Side-chain edits in a nanobody against a DUF2642 domain-containing protein

A valine on a loop of the target lay where the nanobody's CDR1, CDR3 and framework converged, beside a stretch of largely nonpolar strands. The target was a DUF2642 domain-containing protein from Aneurinibacillus, and the sequence used may represent one domain of it. Every structure and every effect on binding described here came from computation, not from experiment.

Target sequence: MGFLHQYIGQFVCVELSGEKKHEGKLLDVGNDILVLNTMTQFIYLPLTHIQYVNLLMPQTEESMQSPNVGLINHENEISFRKILNNAKGLFIEIYVTGNQSLHGYVTGVLSDYFVFYSPVYKTMFIPFFHLKWLIPYSDNKTPYSLDSHLFPLHPSNVTPARSFDLQLKKLEGSLVVFDIGQHPNKVGVLKRVDGGMIELTTVNGTVCCGMQHIKTAHFPDL

Starting nanobody (VHH): QVQLVESGGGSVQPGGSLRLSCVVSGYISSVKVIGWFRQVPGKGLEWVSGIIWGLGETYYADSVKGRFTISQDNAKNTVYLQMNSLKPEDTAMYYCAALTYDSSTKEAEVYWGKGTQVTVSS

In silico complex, binder last:
């Protein structure tokens, strides 16, 4: 959104679905992502899920200038893909779905999904479309307050596939958990991936679902 | 193949507790997920809870969250359903089910027990 650039430096409230809100100073805007600074955190929000950006009380002209954030490349417009690549190996919090955020780090960025390591769920595959926001950790903190040596540098020996559908296809026959397993139709054996549909055999029977509705995937037997 | 035997059902007053057991036998190495289901006469089958065999990730229907706990004892090849704060609407036939997968045949199947009755009445 080109016109949001004029509001850089102002305090805003960003609203997403489900009454999710973030307030902060608008630091930067790209073609598919924006960045807020709260008093404690940097929050990266892909534009796809933003419903409203409401201007709060205007600041002085001096406060409208963007601070130097140090890690943002000022020569190029920020993008969702660039932010994910810059986050590789850094401890982050991400929100995708449900009542809880996921904590861990990005290990790979592919054409339409990224690979995320969680100490709880291990390697996860997450389509870009379903990421709602990303928050880097501050210094001296780790996910779940765990010792940093519990976070492997290379948690998987398997080279990720180029796209999410191909990644699921190569894991046919594996036990899979979709969307952190909050429904019986989300846990089962991944039988078939074809034509943007998946066939999953669960204890509740066989279901077919559209791949675009899968928000996360992890494979407990791997 | 896999056989499932439920036990631990019975009658209890509202607010009481029961623990159901599901003993798994046969081709146990093929078992991936164990689920508990229940059926009230005249109504469809309702999923209650599930557990990933061995790894122990657990899942619950909203209607039982906070009251029921699924667990496993791998040494006994047994899955338990601890049911606390029982209500009259929990009255049902309870079944355990196993999702299996055989990598050599690439077949996934579901096996069912015969069920155990739970009755909650004053």
């Amino acid at each position: 959104m080109g016109f949001l650039h004029q509001y850089i430096g102002q305090f805003v409230c960003v609203e997403l679905s489900g009454e999710k809100k973030h307030e902060g100073k608008l630091l930067d805007v790209g073609n598919d992502i924006l960045v807020l600074n709260t008093m404690t955190q940097f929050i990266y929000l892909p534009l796809t899920h933003i419903q409203y950006v409401n201007l709060l009380m205007p600041q002085t002209e001096e406060s409208m200038q963007s601070p130097n954030v140090g890690l943002i490349n000022h020569e190029n417009e920020i993008s969702f893909r660039k932010i994910l690549n810059n986050a590789k190996g850094l401890f982050i919090e991400i929100y995708v779905t449900g009542n809880q955020s996921l904590h861990g780090y990005v290990t790979g960025v592919l054409s339409d999904y990224f690979v995320f390591y969680s100490p709880v769920y291990k390697t996860m595959f997450i389509p870009f479309f379903h990421l709602k926001w990303l928050i880097p950790y501050s210094d001296n903190k780790t996910p779940y307050s765990l010792d940093s040596h519990l976070f492997p540098l290379h948690p998987s020996n398997v080279t990720p596939a180029r796209s999410f559908d191909l990644q699921l296809k190569k894991l046919e026959g594996s036990l899979v958990v979709f969307d952190i397993g909050q429904h019986p139709n989300k846990v089962g054996v991944l039988k078939r991936v074809d034509g943007g549909m998946i066939e999953l055999t669960t204890v509740n029977g066989t279901v077919c679902c559209g791949m675009q509705h899968i928000k996360t995937a992890h494979f407990p037997d791997l | 193949q896999v056989q499932l035997v439920e036990s631990g059902g019975g009658s209890v007053q509202p607010g009481g507790s029961l623990r159901l057991s599901c003993v798994v036998s046969g081709y146990i190495s093929s078992v991936k997920v164990i689920g508990w289901f229940r059926q009230v006469p005249g109504k469809g089958l309702e999923w209650v809870s599930g557990i990933i065999w061995g790894l122990g990730e657990t899942y619950y229907a909203d209607s039982v969250k906070g009251r029921f706990t699924i667990s496993q004892d791998n040494a006994k090849n047994t899955v338990y359903l601890q049911m606390n704060s029982l209500k009259p609407e929990d009255t049902a036939m309870y079944y355990c089910a196993a999702l299996t997968y055989d990598s050599s045949t690439k077949e996934a199947e579901v096996y069912w027990g015969k069920g155990t009755q739970v009755t909650v009445s004053s």

Residues are numbered sequentially along each chain, not by an antibody scheme. The valine was target V203, and in the starting model it touched binder V33 in CDR1, F37 in the framework, and L99 and V110 in CDR3. Binder L99, Y101 and A108 covered the strand surface around target V189. In CDR2, binder I52, L55 and Y59 lay over a patch formed by target L175, G181, V187 and P220, while framework W47 rested on target P184 in a helix. The polar links were a salt bridge from binder K32 to target D221 and a hydrogen bond from binder E57 to target H218.

Each round made an edit to the best design so far, called the reference, and was judged against it. The starting nanobody was the first reference.

1. Predicted binding affinity following K32Q, in CDR1, turned out far lower. The lysine had formed a salt bridge with D221, in a loop near the target's C-terminus. Glutamine is also long and polar, but it has no positive charge to pair with a carboxylate. The variant could not be placed on the target with confidence, so the loss of that pairing was a likely explanation and no more. K32 stayed.

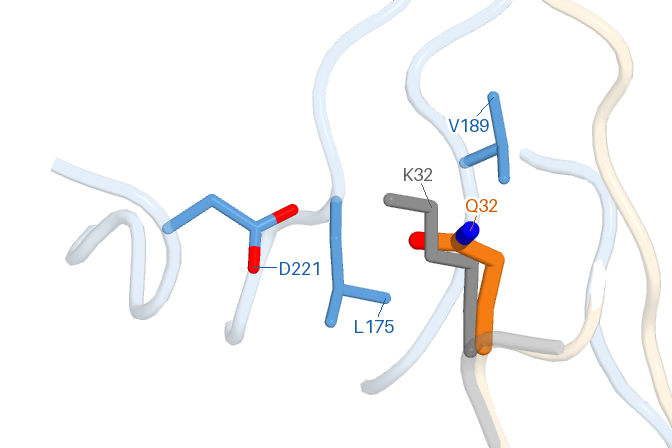
The K32Q edit, with the old side chain in gray, the new one in orange, and target residues L175, V189 and D221 in blue. The close-ups each come from a single predicted structure, whose polar contacts are dashed; the text goes by what most predictions agree on, which may be fewer bonds.

2. For Y59D, in CDR2, the computed verdict on binding was strongly unfavorable. The tyrosine had lain against target G181 and V187, whereas the aspartate variant had no dependable bound arrangement. A glycine and a valine offer a surface that a flat ring can cover, with little to compensate a charge removed from water. The edit probably both gave up packing and put a carboxylate in unsuitable surroundings, and it was discarded.

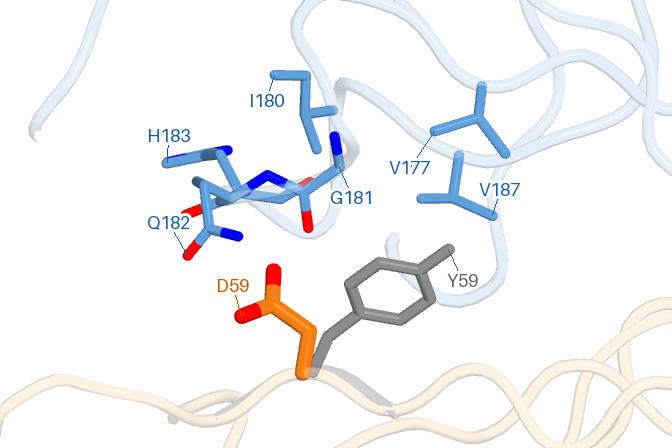
The Y59D variant laid onto the earlier design's pose, with target residues including V177, G181 and V187.

3. With A108I, in CDR3, the modelled complex seemed much more loosely bound. The alanine's methyl group had fitted against target V189 and T201, both in strands. Isoleucine adds nonpolar surface, but it branches close to the backbone and needs considerably more room. Crowding was a reasonable inference, although the variant's position was too uncertain to show a particular clash. The reference kept its alanine.

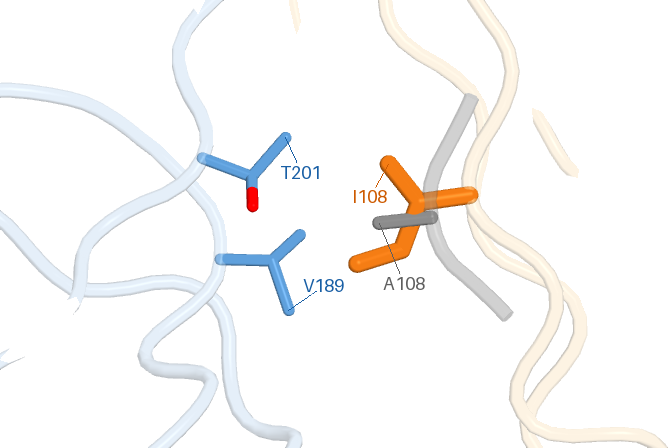
The A108I edit beside target V189 and T201.

4. The V110I variant's predicted grip on the target was about as tight as before. This CDR3 valine had touched target V203, and isoleucine did the same without reaching a new partner. The position thus accepted one more carbon but apparently had no use for it. The edit was not carried forward.

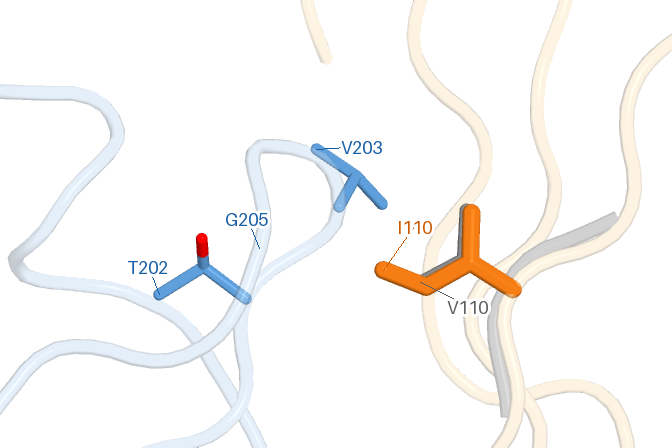
The V110I edit with target T202, V203 and G205.

5. After L99R, in CDR3, the computed affinity came out lower. The leucine had spanned target G188, V189 and T201 in the strands and T202 and V203 in the adjoining loop. No reliable placement emerged for the arginine variant. None of those target residues is acidic, so a charged guanidinium group would presumably have been hard to accommodate where a compact hydrocarbon had sat. L99 was retained.

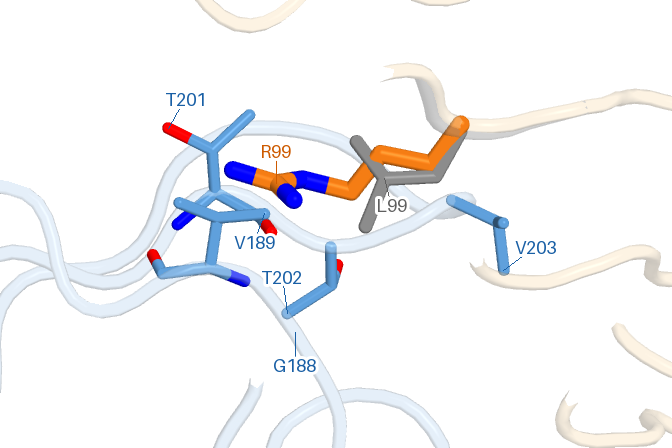
The L99R variant superimposed on the earlier design's pose, with target G188, V189, T201, T202 and V203.

6. The predicted binding verdict on Y101I, also in CDR3, was neutral. Tyrosine had contacted target G173 and V189, while isoleucine reached only V189. Giving up both the ring and the glycine contact made little difference, which suggested that nonpolar contact with the valine was enough at this position. The reference did not change.

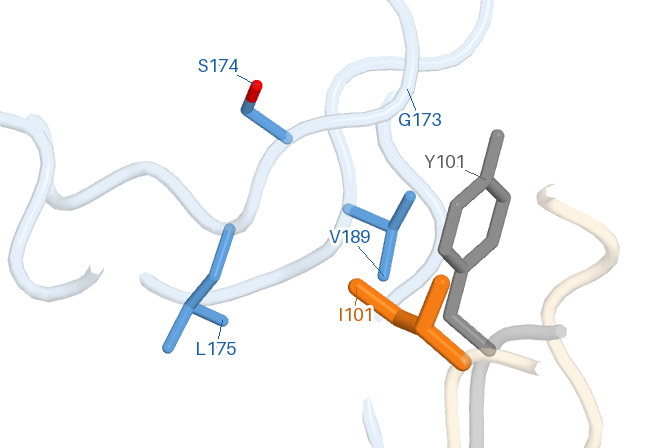
The Y101I edit near target G173, S174, L175 and V189.

7. With L99S, the complex seemed far more loosely bound in the prediction. Leucine's contacts with the target's G188 and V189 and its T201 to V203 segment gave way to a model too uncertain to interpret. Serine is small and polar and could hardly have covered the same area. Taken with the arginine result, this suggested a need for nonpolar bulk, which the hydrocarbon stem of arginine may have partly supplied. Leucine again stayed.

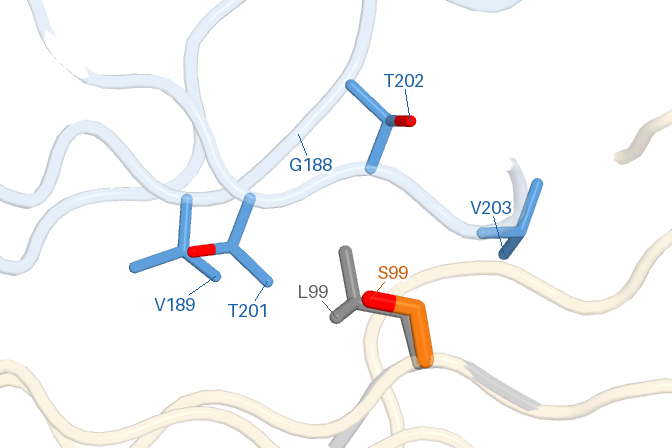
The L99S variant laid onto the earlier design's pose, alongside target G188, V189 and T201 to V203.

8. The E109N variant's modelled grip was no appreciably tighter or looser than before. Neither glutamate nor asparagine made a lasting contact with the target, although the CDR3 neighbors on both sides, A108 and V110, belonged to the interface. Adjacent side chains in an extended segment often point in opposite directions, which may be why removing this charge mattered so little. The edit was set aside.

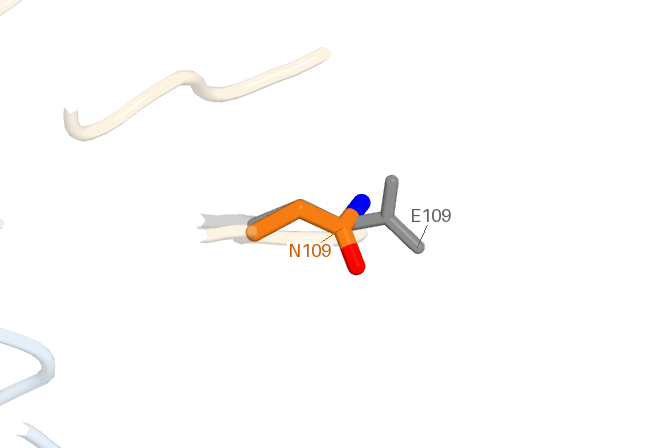
The E109N edit, with no target residue near enough to be drawn.

9. Expected affinity following Y101W turned out lower. Tryptophan preserved the tyrosine's packing against target G173 and V189 and even added a hydrogen bond to the backbone of G173, so the contacts did not explain the decline. The larger ring may have been harder to accommodate. An extra hydrogen bond in a model was evidently no guarantee of a better design, and tyrosine remained.

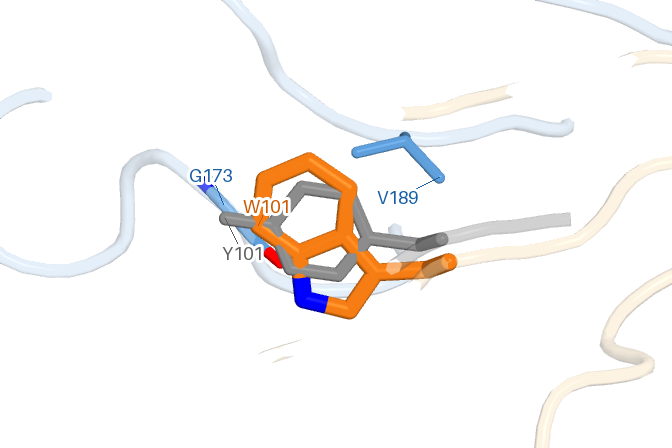
The Y101W edit beside target G173 and V189.

10. For Y101F, the computed binding verdict was neutral. Phenylalanine lay against target G173 and V189 as tyrosine had, and elsewhere binder E57 gained packing against target H218. The tyrosine hydroxyl therefore appeared dispensable, but removing it brought no clear benefit. The starting design continued as the reference.

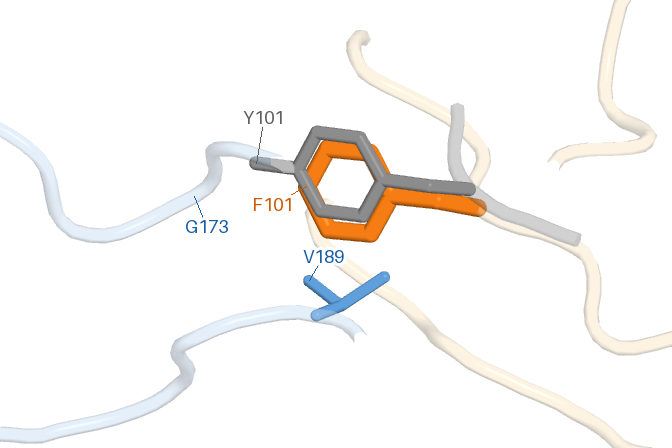
The Y101F edit with target G173 and V189.

11. With Y59F, the modelled complex seemed more tightly bound. The CDR2 ring kept its contacts with target G181 and V187 and now also met V177 in a strand. Without a hydroxyl that needed water or a hydrogen-bond partner, it may have settled more comfortably against the valines. That reading also fitted the poor showing of aspartate here. The same chemical change had been neutral at binder position 101, so its value depended on the surroundings. Y59F became part of the reference.

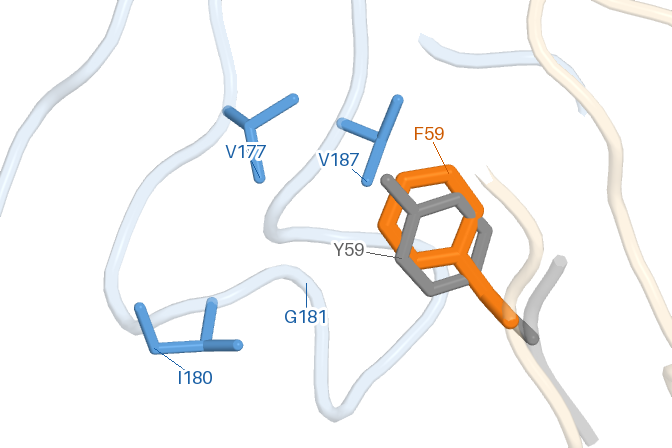
The Y59F edit among target V177, I180, G181 and V187.

12. The L55S variant's predicted grip on the target was tighter than before. In CDR2, leucine had rested against target P220, which serine only grazed. Meanwhile binder I52 picked up packing against target V187, a contact also seen in the starting model. A small polar residue may have let the loop sit better, or suited a partly exposed position, but the contacts did not settle the cause. L55S was carried forward together with Y59F.

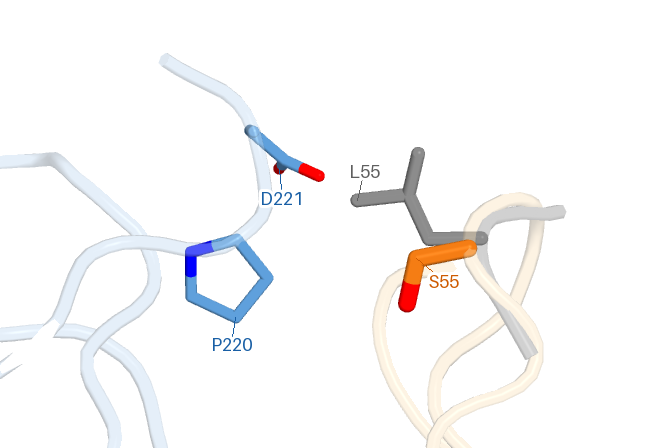
The L55S edit near target P220 and D221.

13. Computed affinity following G35Y, in CDR1, turned out far higher. Glycine, having no side chain, had scarcely reached target V203, whereas tyrosine packed against it. The surrounding interface shifted as well: binder V33 gained contact with target L175, and binder E57 gained packing against target H218. In exchange, binder F37, I52 and L99 lost their contacts with target N204, V187 and V189, respectively. The ring plausibly filled an empty space beside V203, though its direct contribution could not be separated from those rearrangements. G35Y joined Y59F and L55S in the reference.

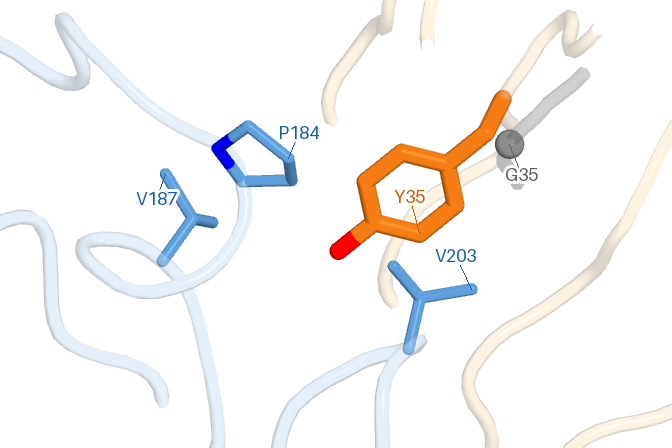
The G35Y edit with target P184, V187 and V203.

14. On I52M, in CDR2, the predicted binding verdict was unfavorable. Both isoleucine and methionine lay against target L175 and P220, so the contacts gave no reason for the difference. Methionine is unbranched and more flexible, and it may have fitted less snugly or cost more to hold in one conformation. The reference kept I52.

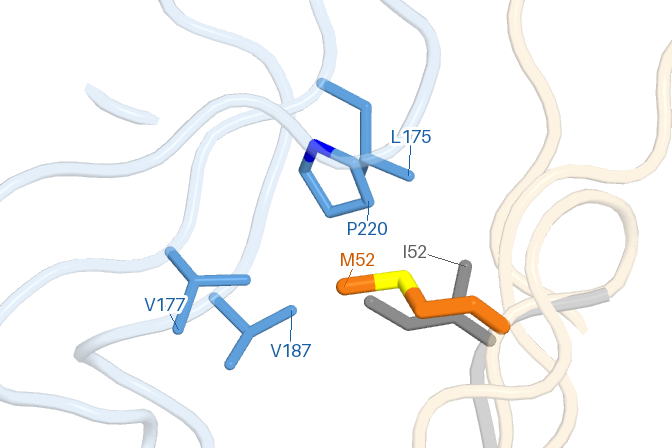
The I52M edit among target L175, V177, V187 and P220.

15. With Y101M, the computed complex seemed about as tightly bound as the reference. Methionine held on to target V189 but lost G173, as isoleucine had earlier. Nearby, binder A108 gained contact with target V189, while binder L99 lost contact with target T202. The result again suggested that this position could use several nonpolar shapes, with tryptophan the exception among those tried. The edit was not adopted.

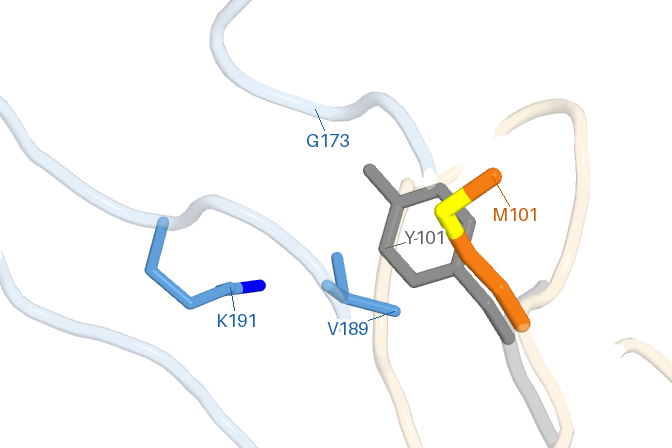
The Y101M edit beside target G173, V189 and K191.

16. The S103K variant's expected grip was essentially unchanged. This CDR3 serine had no persistent contact with the target, and the longer lysine found none either. The added charge probably stayed in solvent, unlike that of binder K32, which had an acidic partner. S103 remained.

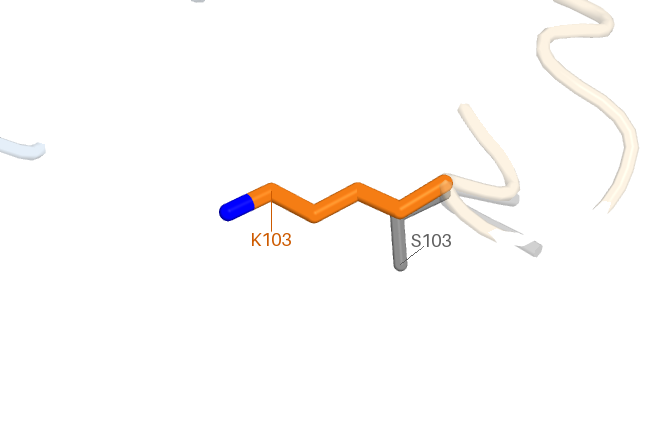
The S103K edit, with no target residue close enough to appear.

The best design overall combined G35Y+L55S+Y59F. It was predicted to bind far better than the starting nanobody, and its interface was modelled with confidence.

Final nanobody: QVQLVESGGGSVQPGGSLRLSCVVSGYISSVKVIYWFRQVPGKGLEWVSGIIWGSGETFYADSVKGRFTISQDNAKNTVYLQMNSLKPEDTAMYYCAALTYDSSTKEAEVYWGKGTQVTVSS

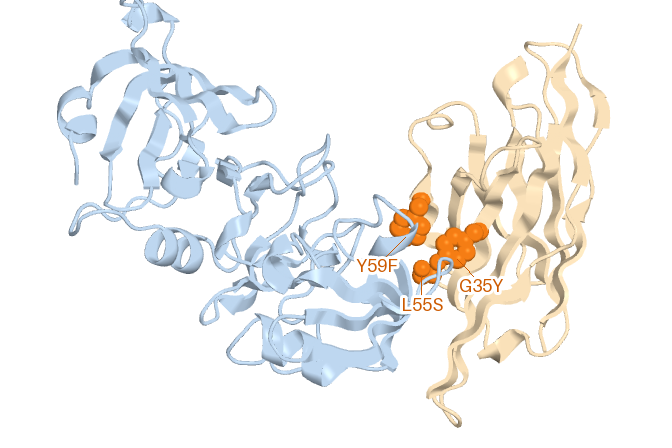
The whole final complex, with the target in pale blue, the binder in pale orange, and the side chains changed by G35Y+L55S+Y59F as orange spheres.

For this target, the predictions favored a closely fitted, mostly nonpolar binding face with well-placed aromatic rings. The largest gain came from tyrosine at binder position 35, which joined F37 and V110 around target V203. Position 59 did best with phenylalanine over target V177, G181 and V187. Leucine was preferred at 99, where it finally lay against target G188 and T202, and isoleucine at 52, against target L175 and P220. Binder V33 and W47 added packing on target L175 and P184, respectively, but were never varied.

Elsewhere the predictions favored small side chains, with alanine at binder position 108 against target T201 and serine at 55 near target P220. They also favored keeping the positive charge of binder K32 opposite target D221. In the final model, binder E57 lay against target Y121 and hydrogen-bonded to H218, and the backbone of binder K106 hydrogen-bonded to target K191, although no edit tested either link.

There was latitude at binder position 101, where tyrosine, phenylalanine, isoleucine and methionine fared alike, and at 110, which took valine or isoleucine. The edits at 103 and 109, which lacked steady contacts, changed little. What the predictions disfavored was neutralizing K32, placing aspartate at 59 or arginine or serine at 99, enlarging A108 to isoleucine or Y101 to tryptophan, and exchanging the branched I52 for methionine.